An antibody Fv against a GIY-YIG domain

The starting design is an antibody Fv that sits on an acidic helix and the neighbouring loops of its target, a GIY-YIG domain-containing protein from Planctomycetota. Every structure and binding change we discuss is computed, not measured in the laboratory.

Target: MLQLRDTCVYIVKNNEDIVYIGITEDIDGARKTHVETDQQFTDVVAVTDDLTADQADQICADLMEDYVSSNGGDTPLYNN

Starting design: VH: EVKLQESGPSLVKPSQTLSLTCSVTGDSISLRHWSWIRQFPGNRLEYMGFVKYDGDSEYNPSLKSRISITRDTSKNQYYLDLNSVTTEDTAVYYCANGLLRYWGQGTTVTVSS VL: DIELTQSPATLSVTPGNSVSISCRASQSVAVGLGIHLLFWYQQKSHESPRLLIKYGEILMSGIPSRFSGSGSGTDFTLSINSVETEDLAVYFCQQNYDYPVTFGGGTKLEIK

A model of the two together, with the target as the first chain:
């Protein structure tokens, strides 16, 4: 079954630090949400073009695993 | 470390249902997607399908009428049922995570009368 | 379905020499920012496949640096510099751009 490619993987950075990894159908909306929840950051960056939601979920989980492995088992500051 | 282990019968008769279990340790199956892949004699690999973090499944269209992938989060296990098998279903069956980074050791299933 | 065509089917090489394995996709697997949903696996006899390269060019942790991946769009290459005897295996490419996930037919690397 064909799925819409409407979801990208993105990160939120505070300078060099990745503080959030997620997916969104609307990166401008995601930026606004991070502002409205009073998170400290410098950049919101799409790291993929639009994907299916299933692909975006899987790539996001893979990036999270890489982050956790490189950061002593911790997730980014604003995940969870 | 994520580890996957296949279990089930090694011999299945034609027309029967092939049922396999994948036991997962080192991660919760409710948080990820989990796959089944098979490898035929001659090395050809075929992706069979996956179960999603929410319990829904997606299947290779070539198998869709015969395949079911389910899970039991309390046992941290997921399952393959392949109905109406023929000798063409003889293969090594692997479980793996959604992006195929972690693989089980594989279990050989022979379909023979 | 995205068809992946690997070539050659078999390679025979003397240790210390370098080899390249080709994977061509029937359509682009690019998803932006240099990311390609193209993966390379090594499978030694009686073992499960082992992920070597993800996203076309990213070497997995623990894989020797003599392995590298390159390419874009539809054409991808796995390179092994200075082949060692332990590299005897079948190598597969795999795409996850479009469902169902598909694999190349494999390339058997033999050591002379």
């Amino acid at each position: 079954m064909l799925q819409l490619r409407d979801t990208c993987v993105y990160i939120v950075k505070n300078n060099e630090d990745i503080v959030y990894i997620g997916i969104t159908e609307d990166i401008d909306g995601a930026r606004k949400t991070h502002v409205e929840t009073d998170q400290q950051f410098t950049d919101v960056v799409a790291v993929t073009d639009d994907l299916t939601a299933d692909q975006a979920d899987q790539i996001c989980a893979d990036l999270m695993e890489d982050y956790v492995s490189s950061n002593g088992g911790d997730t980014p500051l604003y995940n969870n | 470390e994520v580890k996957l282990q296949e279990s089930g019968p090694s011999l299945v008769k034609p027309s029967q249902t092939l049922s396999l279990t994948c036991s997962v340790t080192g991660d919760s199956i409710s948080l990820r997607h989990w796959s089944w892949i098979r490898q035929f004699p001659g090395n050809r690999l075929e992706y069979m399908g996956f179960v999603k973090y929410d319990g829904d499944s997606e299947y290779n269209p070539s198998l869709k009428s015969r395949i079911s992938i389910t899970r039991d989060t309390s046992k941290n296990q997921y399952y393959l049922d392949l109905n109406s098998v023929t000798t063409e279903d003889t293969a090594v069956y692997y479980c793996a995570n959604g992006l195929l980074r972690y693989w089980g050791q594989g279990t050989t299933v022979t379909v023979s009368s | 379905d995205i068809e992946l065509t690997q070539s050659p089917a078999t390679l025979s090489v003397t240790p210390g020499n370098s080899v390249s394995i080709s994977c061509r996709a029937s359509q682009s697997v690019a998803v932006g920012l240099g990311i390609h949903l193209l993966f390379w696996y090594q499978q030694k006899s009686h073992e499960s496949p082992r992920l070597l390269i993800k996203y076309g060019e990213i070497l997995m942790s623990g894989i020797p640096s003599r392995f590298s991946g390159s390419g874009s769009g539809t054409d991808f290459t796995l390179s092994i510099n200075s082949v060692e005897t332990e590299d005897l295996a079948v190598y597969f490419c795999q795409q996850n751009y479009d469902y169902p996930v598909t694999f190349g037919g494999g390339t058997k690397l033999e050591i002379k």

We number each chain sequentially. Along the target's helix, heavy-chain Lys52 pairs with Asp54, heavy-chain Arg101 with Glu65 and Asp66, and light-chain Lys54 with Asp62 and Asp66. Light-chain CDR-L1 lies against the target's Val47, Asp49 and Leu51, while CDR-L3 reaches its Arg5 and Gln55. Each design is compared with the best so far, the template.

1. We begin with heavy-chain Lys52Arg and Arg101Lys, plus light-chain Gly32His and Lys54Arg. This design is predicted to bind much more weakly. No reliable pose emerges, although the lysine and arginine swaps preserve charge. Side-chain shape may matter, or histidine may crowd the backbone hydrogen bond from light-chain Gly32 to target Asp49.

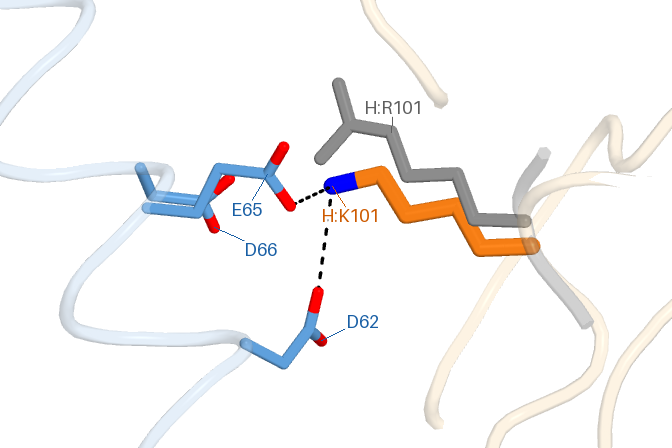
Heavy-chain Arg101Lys near target Asp62, Glu65 and Asp66, with the old side chain gray, the new one orange and target residues blue. Here and below, any dashes link polar atoms that lie close in one sampled model; a bond that most other predictions lack is treated as absent in the text.

2. Heavy-chain Tyr53Glu, Gly98Ser and Tyr102Arg, with light-chain Tyr55Arg, are predicted to destabilize the complex greatly. Light-chain Arg55 forms salt bridges with target Asp62 and Asp66, replacing the tyrosine's hydrogen bond to Asp62 and packing on Ile59. Heavy-chain position 102 loses target Glu65. Added charge pairing apparently cannot cover the losses.

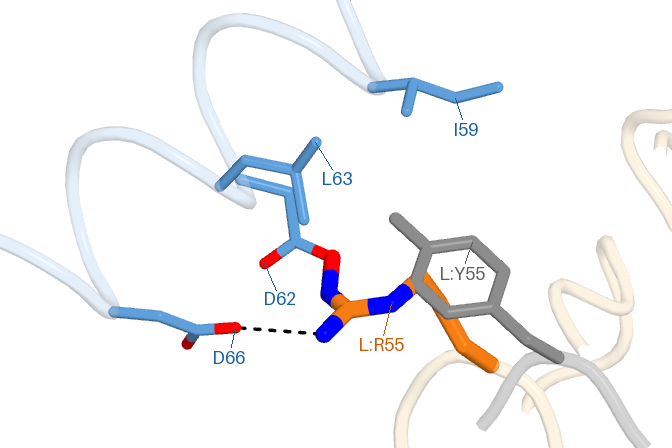
Light-chain Tyr55Arg with target Ile59, Asp62, Leu63 and Asp66.

3. Next come light-chain Gly32Tyr, Ile35Thr, Tyr55His and Tyr97Lys. The predicted effect is strongly negative, and the pose becomes uncertain. Lysine may be repelled by target Arg5, against which light-chain Tyr97 packs, but the other mutations could equally be responsible.

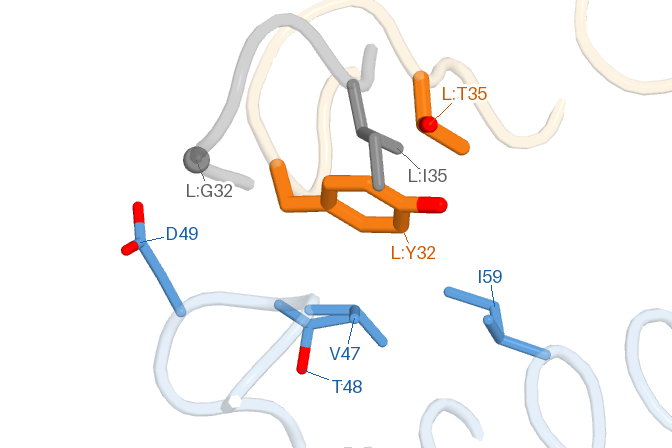
Light-chain Gly32Tyr and Ile35Thr with target Val47, Thr48, Asp49 and Ile59.

4. With heavy-chain Tyr102Phe and light-chain Val31Gly, Tyr55Ala and Tyr97Phe, the Fv is predicted to bind far worse. We have no dependable pose, but glycine and alanine remove side chains that rest on target Leu51 and Ile59 respectively, a plausible cost.

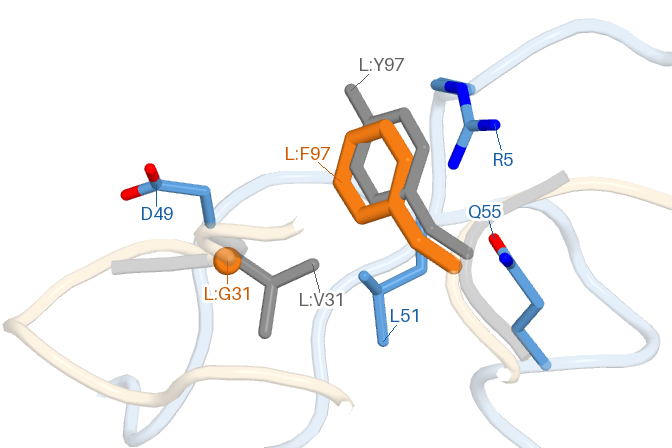
Light-chain Tyr97Phe and Val31Gly, overlaid on the template's pose, with target Arg5, Asp49, Leu51 and Gln55.

5. Heavy-chain Tyr53Phe and Tyr102Asn join light-chain Tyr55Phe and Tyr97Asn. The combination is predicted to destabilize the complex severely, leaving its arrangement unresolved. Phenylalanine at light-chain 55 keeps the ring but cannot hydrogen-bond to target Asp62, and asparagine at light-chain 97 offers target Arg5 little packing surface. Either might contribute.

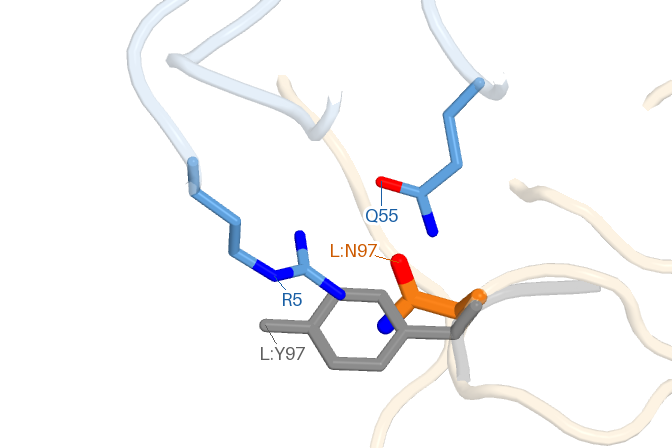
Light-chain Tyr97Asn with target Arg5 and Gln55.

6. For heavy-chain Arg32Gly and Lys52Asn with light-chain Tyr55Glu, the predicted effect is sharply negative. Without a trustworthy pose we can only reason from charge: asparagine forfeits the salt bridge to target Asp54, and glutamate would face the equally negative target Asp62.

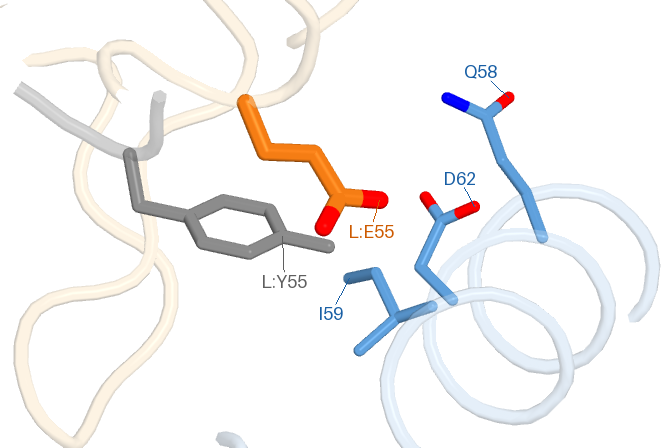
Light-chain Tyr55Glu with target Gln58, Ile59 and Asp62.

7. Now take heavy-chain Leu99Arg with light-chain Leu33Ile and Tyr97Gly. This design is predicted to bind much worse. The arginine keeps packing on target Gln58 and adds salt bridges to Asp62 and Glu65. However, light-chain Ile33 lets go of target Val47, and light-chain Gly97 holds target Arg5 only through its backbone. Lost packing seems to outweigh the new charge pairs.

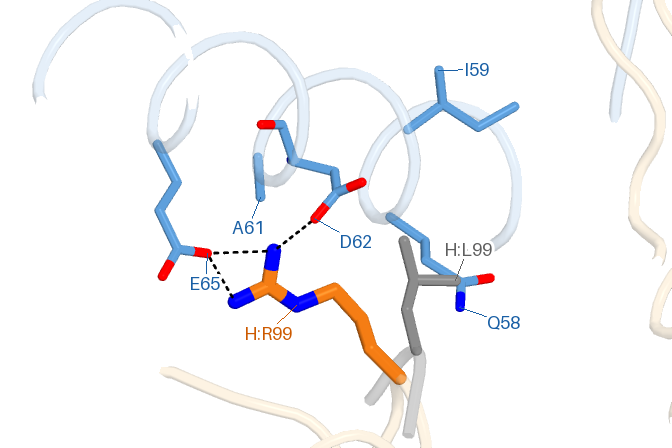
Heavy-chain Leu99Arg with target Gln58, Ile59, Ala61, Asp62 and Glu65.

8. Heavy-chain Gly98Pro with light-chain Lys54Asn is predicted to bind more weakly. At this light-chain framework position, salt bridges to target Asp62 and Asp66 give way to a hydrogen bond with Asp62. Heavy-chain Lys52 also loses target Asp54. Poorer charge matching is a likely cause, though proline may also distort CDR-H3.

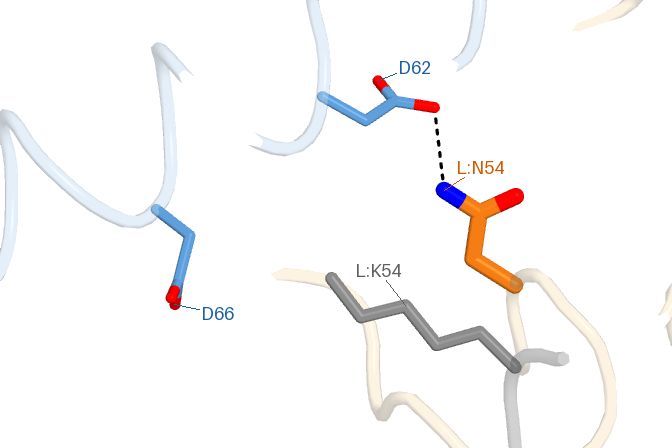
Light-chain Lys54Asn with target Asp62 and Asp66.

9. We turn to heavy-chain Gly98Arg with light-chain Gly32Asp and Tyr55Asn, which are predicted to destabilize the complex heavily. No pose is convincing. Aspartate would put negative charge beside target Asp49, and asparagine lacks the ring that covers target Ile59.

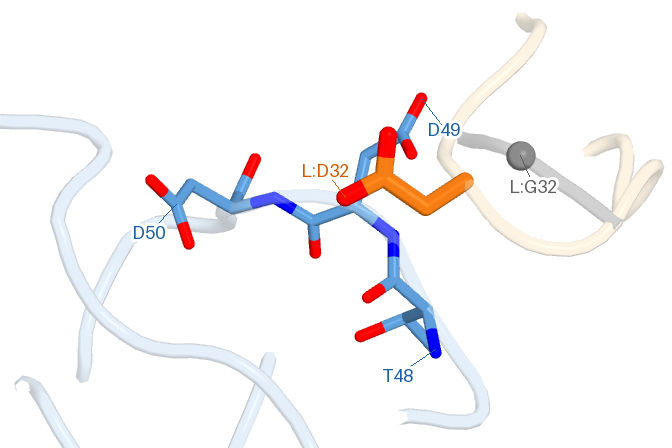
Light-chain Gly32Asp, overlaid on the template's pose, with target Thr48, Asp49 and Asp50.

10. Heavy-chain His33Tyr with light-chain Tyr99Phe is predicted to bind more tightly. In CDR-H1, histidine packs on target Asp54 and Gln58. Tyrosine keeps that packing, extends it to Asp57 and hydrogen-bonds to both aspartates. Heavy-chain Tyr53 also gains a hydrogen bond to target Asp57. Light-chain 99 has no lasting contact before or after, so we infer that heavy-chain Tyr33 brings the gain. This design becomes the template.

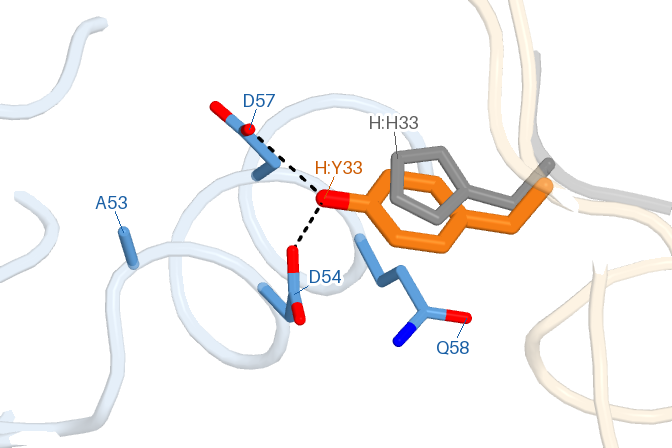
Heavy-chain His33Tyr with target Ala53, Asp54, Asp57 and Gln58.

11. Heavy-chain Lys52Thr with light-chain Leu37Tyr is predicted to bind far more weakly. Threonine only grazes target Asp54, where lysine forms a salt bridge. The tyrosine keeps leucine's contact with target Ile59 and adds Gln55, yet this apparently fails to compensate, and its bulk may itself be a burden.

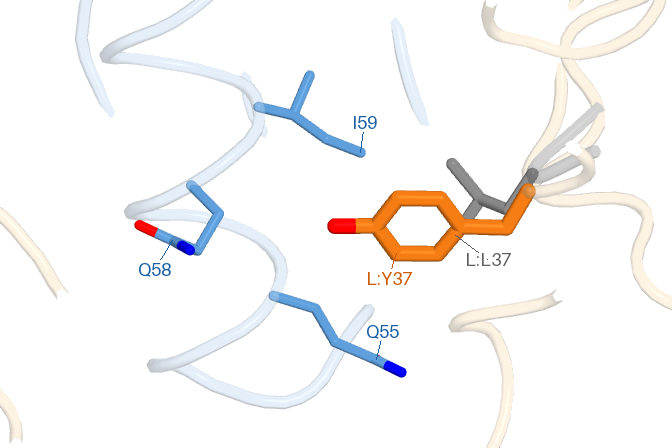
Light-chain Leu37Tyr with target Gln55, Gln58 and Ile59.

12. Here we have heavy-chain Tyr33Arg and Tyr102Thr. The predicted effect is strongly negative, with no settled pose. Arginine looks a natural partner for target Asp54 and Asp57, but may not reproduce the ring's fit. Threonine also removes the ring beside target Glu65.

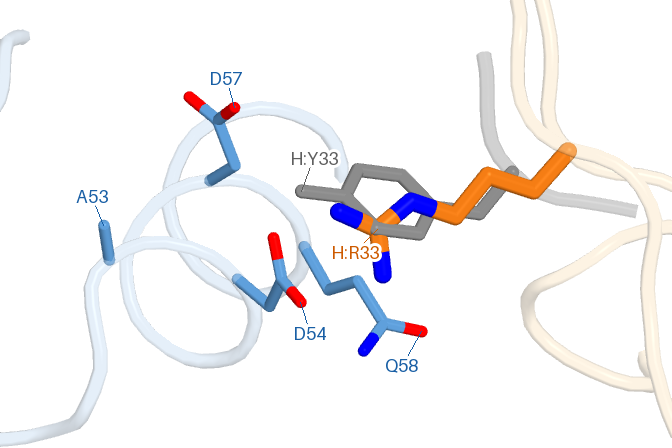
Heavy-chain Tyr33Arg with target Ala53, Asp54, Asp57 and Gln58.

13. Heavy-chain Tyr33Phe, Gly98Gln and Tyr102Phe together are predicted to bind worse. Heavy-chain Phe33 still packs on target Asp54 and Gln58, but loses the hydrogen bond to Asp54 and all contact with Asp57. Heavy-chain Phe102 releases target Glu65, while the new glutamine packs on target Gln58. The missing hydroxyls are plausible causes.

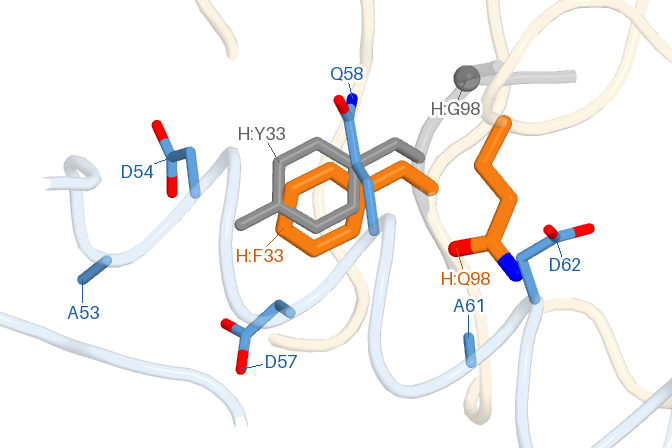
Heavy-chain Tyr33Phe and Gly98Gln with target Ala53, Asp54, Asp57, Gln58, Ala61 and Asp62.

14. Pairing heavy-chain Tyr33Arg with light-chain Val31Phe and Tyr55His is predicted to destabilize the complex greatly. The pose is again uncertain. Both replaced tyrosines combine packing with hydrogen bonding to the target's helix, so losing them together may be costly.

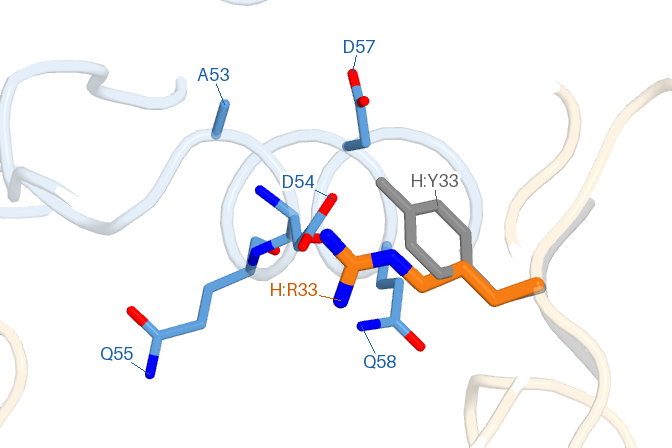
Heavy-chain Tyr33Arg, overlaid on the template's pose, with target Ala53, Asp54, Gln55, Asp57 and Gln58.

15. With heavy-chain Tyr102Asn and light-chain Val31Tyr and Tyr55Glu, the Fv is predicted to bind far worse. Light-chain Glu55 sits close to target Asp62, probably repelling it, and no longer packs on Ile59. Light-chain Tyr31 rests on target Asp49 and Leu51 but lacks valine's backbone hydrogen bond to Asp49. The asparagine loses target Glu65.

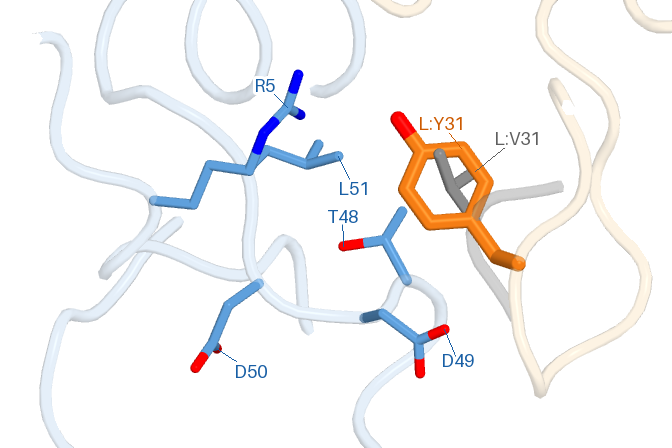
Light-chain Val31Tyr with target Arg5, Thr48, Asp49, Asp50 and Leu51.

16. Heavy-chain Glu58Leu, Gly98Ser and Arg101Lys are predicted to stabilize the complex. Leucine removes a negative charge near target Asp54, on which heavy-chain Phe50 now packs. In the template, heavy-chain Arg101 only brushes target Glu65, whereas lysine forms salt bridges with Asp62 and Glu65. Serine, like glycine, just skims target Gln58, and heavy-chain Tyr102 loses target Glu65. Better charge matching probably explains the gain, and all three mutations enter the template. Two of them appear in designs 1 and 2, so a poor combination need not condemn each member.

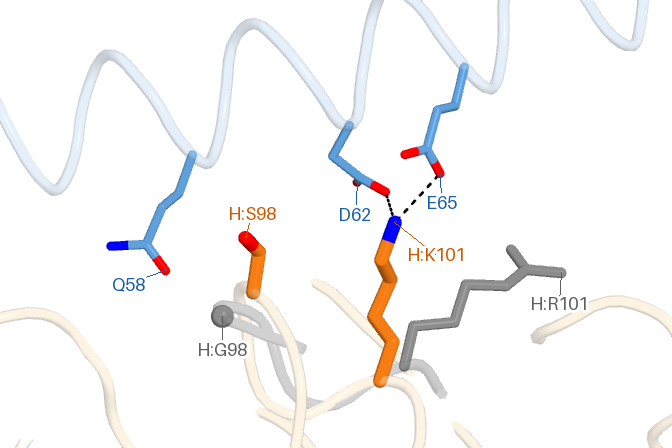
Heavy-chain Arg101Lys and Gly98Ser with target Gln58, Asp62 and Glu65.

17. For heavy-chain Arg32Gly with light-chain Val31Thr, Ile35Leu and Asp98Glu, the predicted effect is positive. Light-chain Thr31 packs on target Thr48 and Asp49 and hydrogen-bonds to the Asp49 backbone. Light-chain Leu33 now packs on target Val45 and pairs backbones with Val47, while light-chain Leu37 takes over valine's contact with target Leu51. The new leucine touches the target only lightly, the glycine makes no lasting contact, and the glutamate gives up aspartate's salt bridge to target Arg5. A better seated CDR-L1 is our likeliest explanation, and all four mutations are kept.

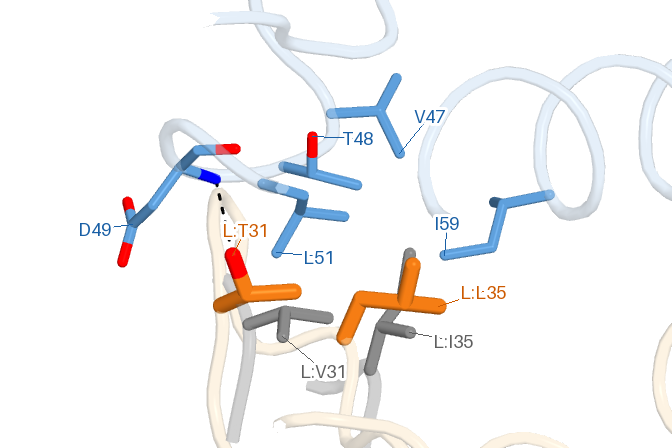
Light-chain Val31Thr and Ile35Leu with target Val47, Thr48, Asp49, Leu51 and Ile59.

Design 17, which also carries the mutations of designs 10 and 16, is the best overall. It has a confidently modelled interface and is predicted to bind far better than the starting design.

Final design: VH: EVKLQESGPSLVKPSQTLSLTCSVTGDSISLGYWSWIRQFPGNRLEYMGFVKYDGDSLYNPSLKSRISITRDTSKNQYYLDLNSVTTEDTAVYYCANSLLKYWGQGTTVTVSS VL: DIELTQSPATLSVTPGNSVSISCRASQSVATGLGLHLLFWYQQKSHESPRLLIKYGEILMSGIPSRFSGSGSGTDFTLSINSVETEDLAVYFCQQNYEFPVTFGGGTKLEIK

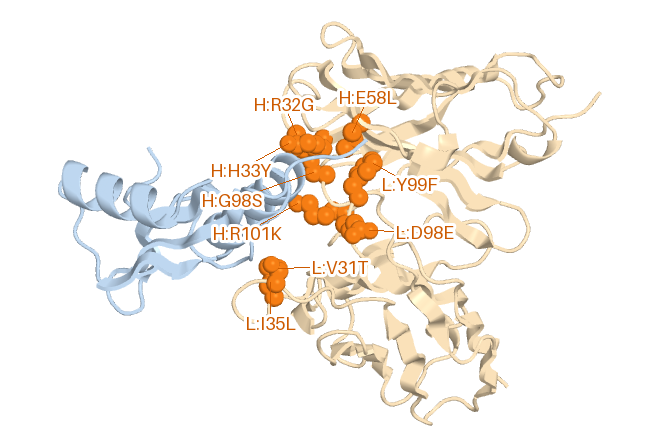
The final complex, with the target pale blue, the binder pale orange and side chains that differ from the start as orange spheres.

So what does this target want? Since mutations always come in groups, our assignments are inferences. On the acidic helix, the predictions favor tyrosines that both pack and hydrogen-bond: heavy-chain Tyr33 at target Asp54 and Asp57, and light-chain Tyr55 at target Ile59 and Asp62. Around them they favor lysines at heavy-chain 52 and 101 and light-chain 54, facing the target's carboxylates.

They also favor leucines at heavy-chain 99 and light-chain 33 and 37 for packing, and light-chain Tyr97 against target Arg5. Beside target Asp49, they favor a compact threonine at light-chain 31 and glycine at light-chain 32.

The predictions argue against acidic side chains near the target's aspartates, as at heavy-chain 58 and light-chain 55, and against trading well-packed side chains for arginine merely to add charge.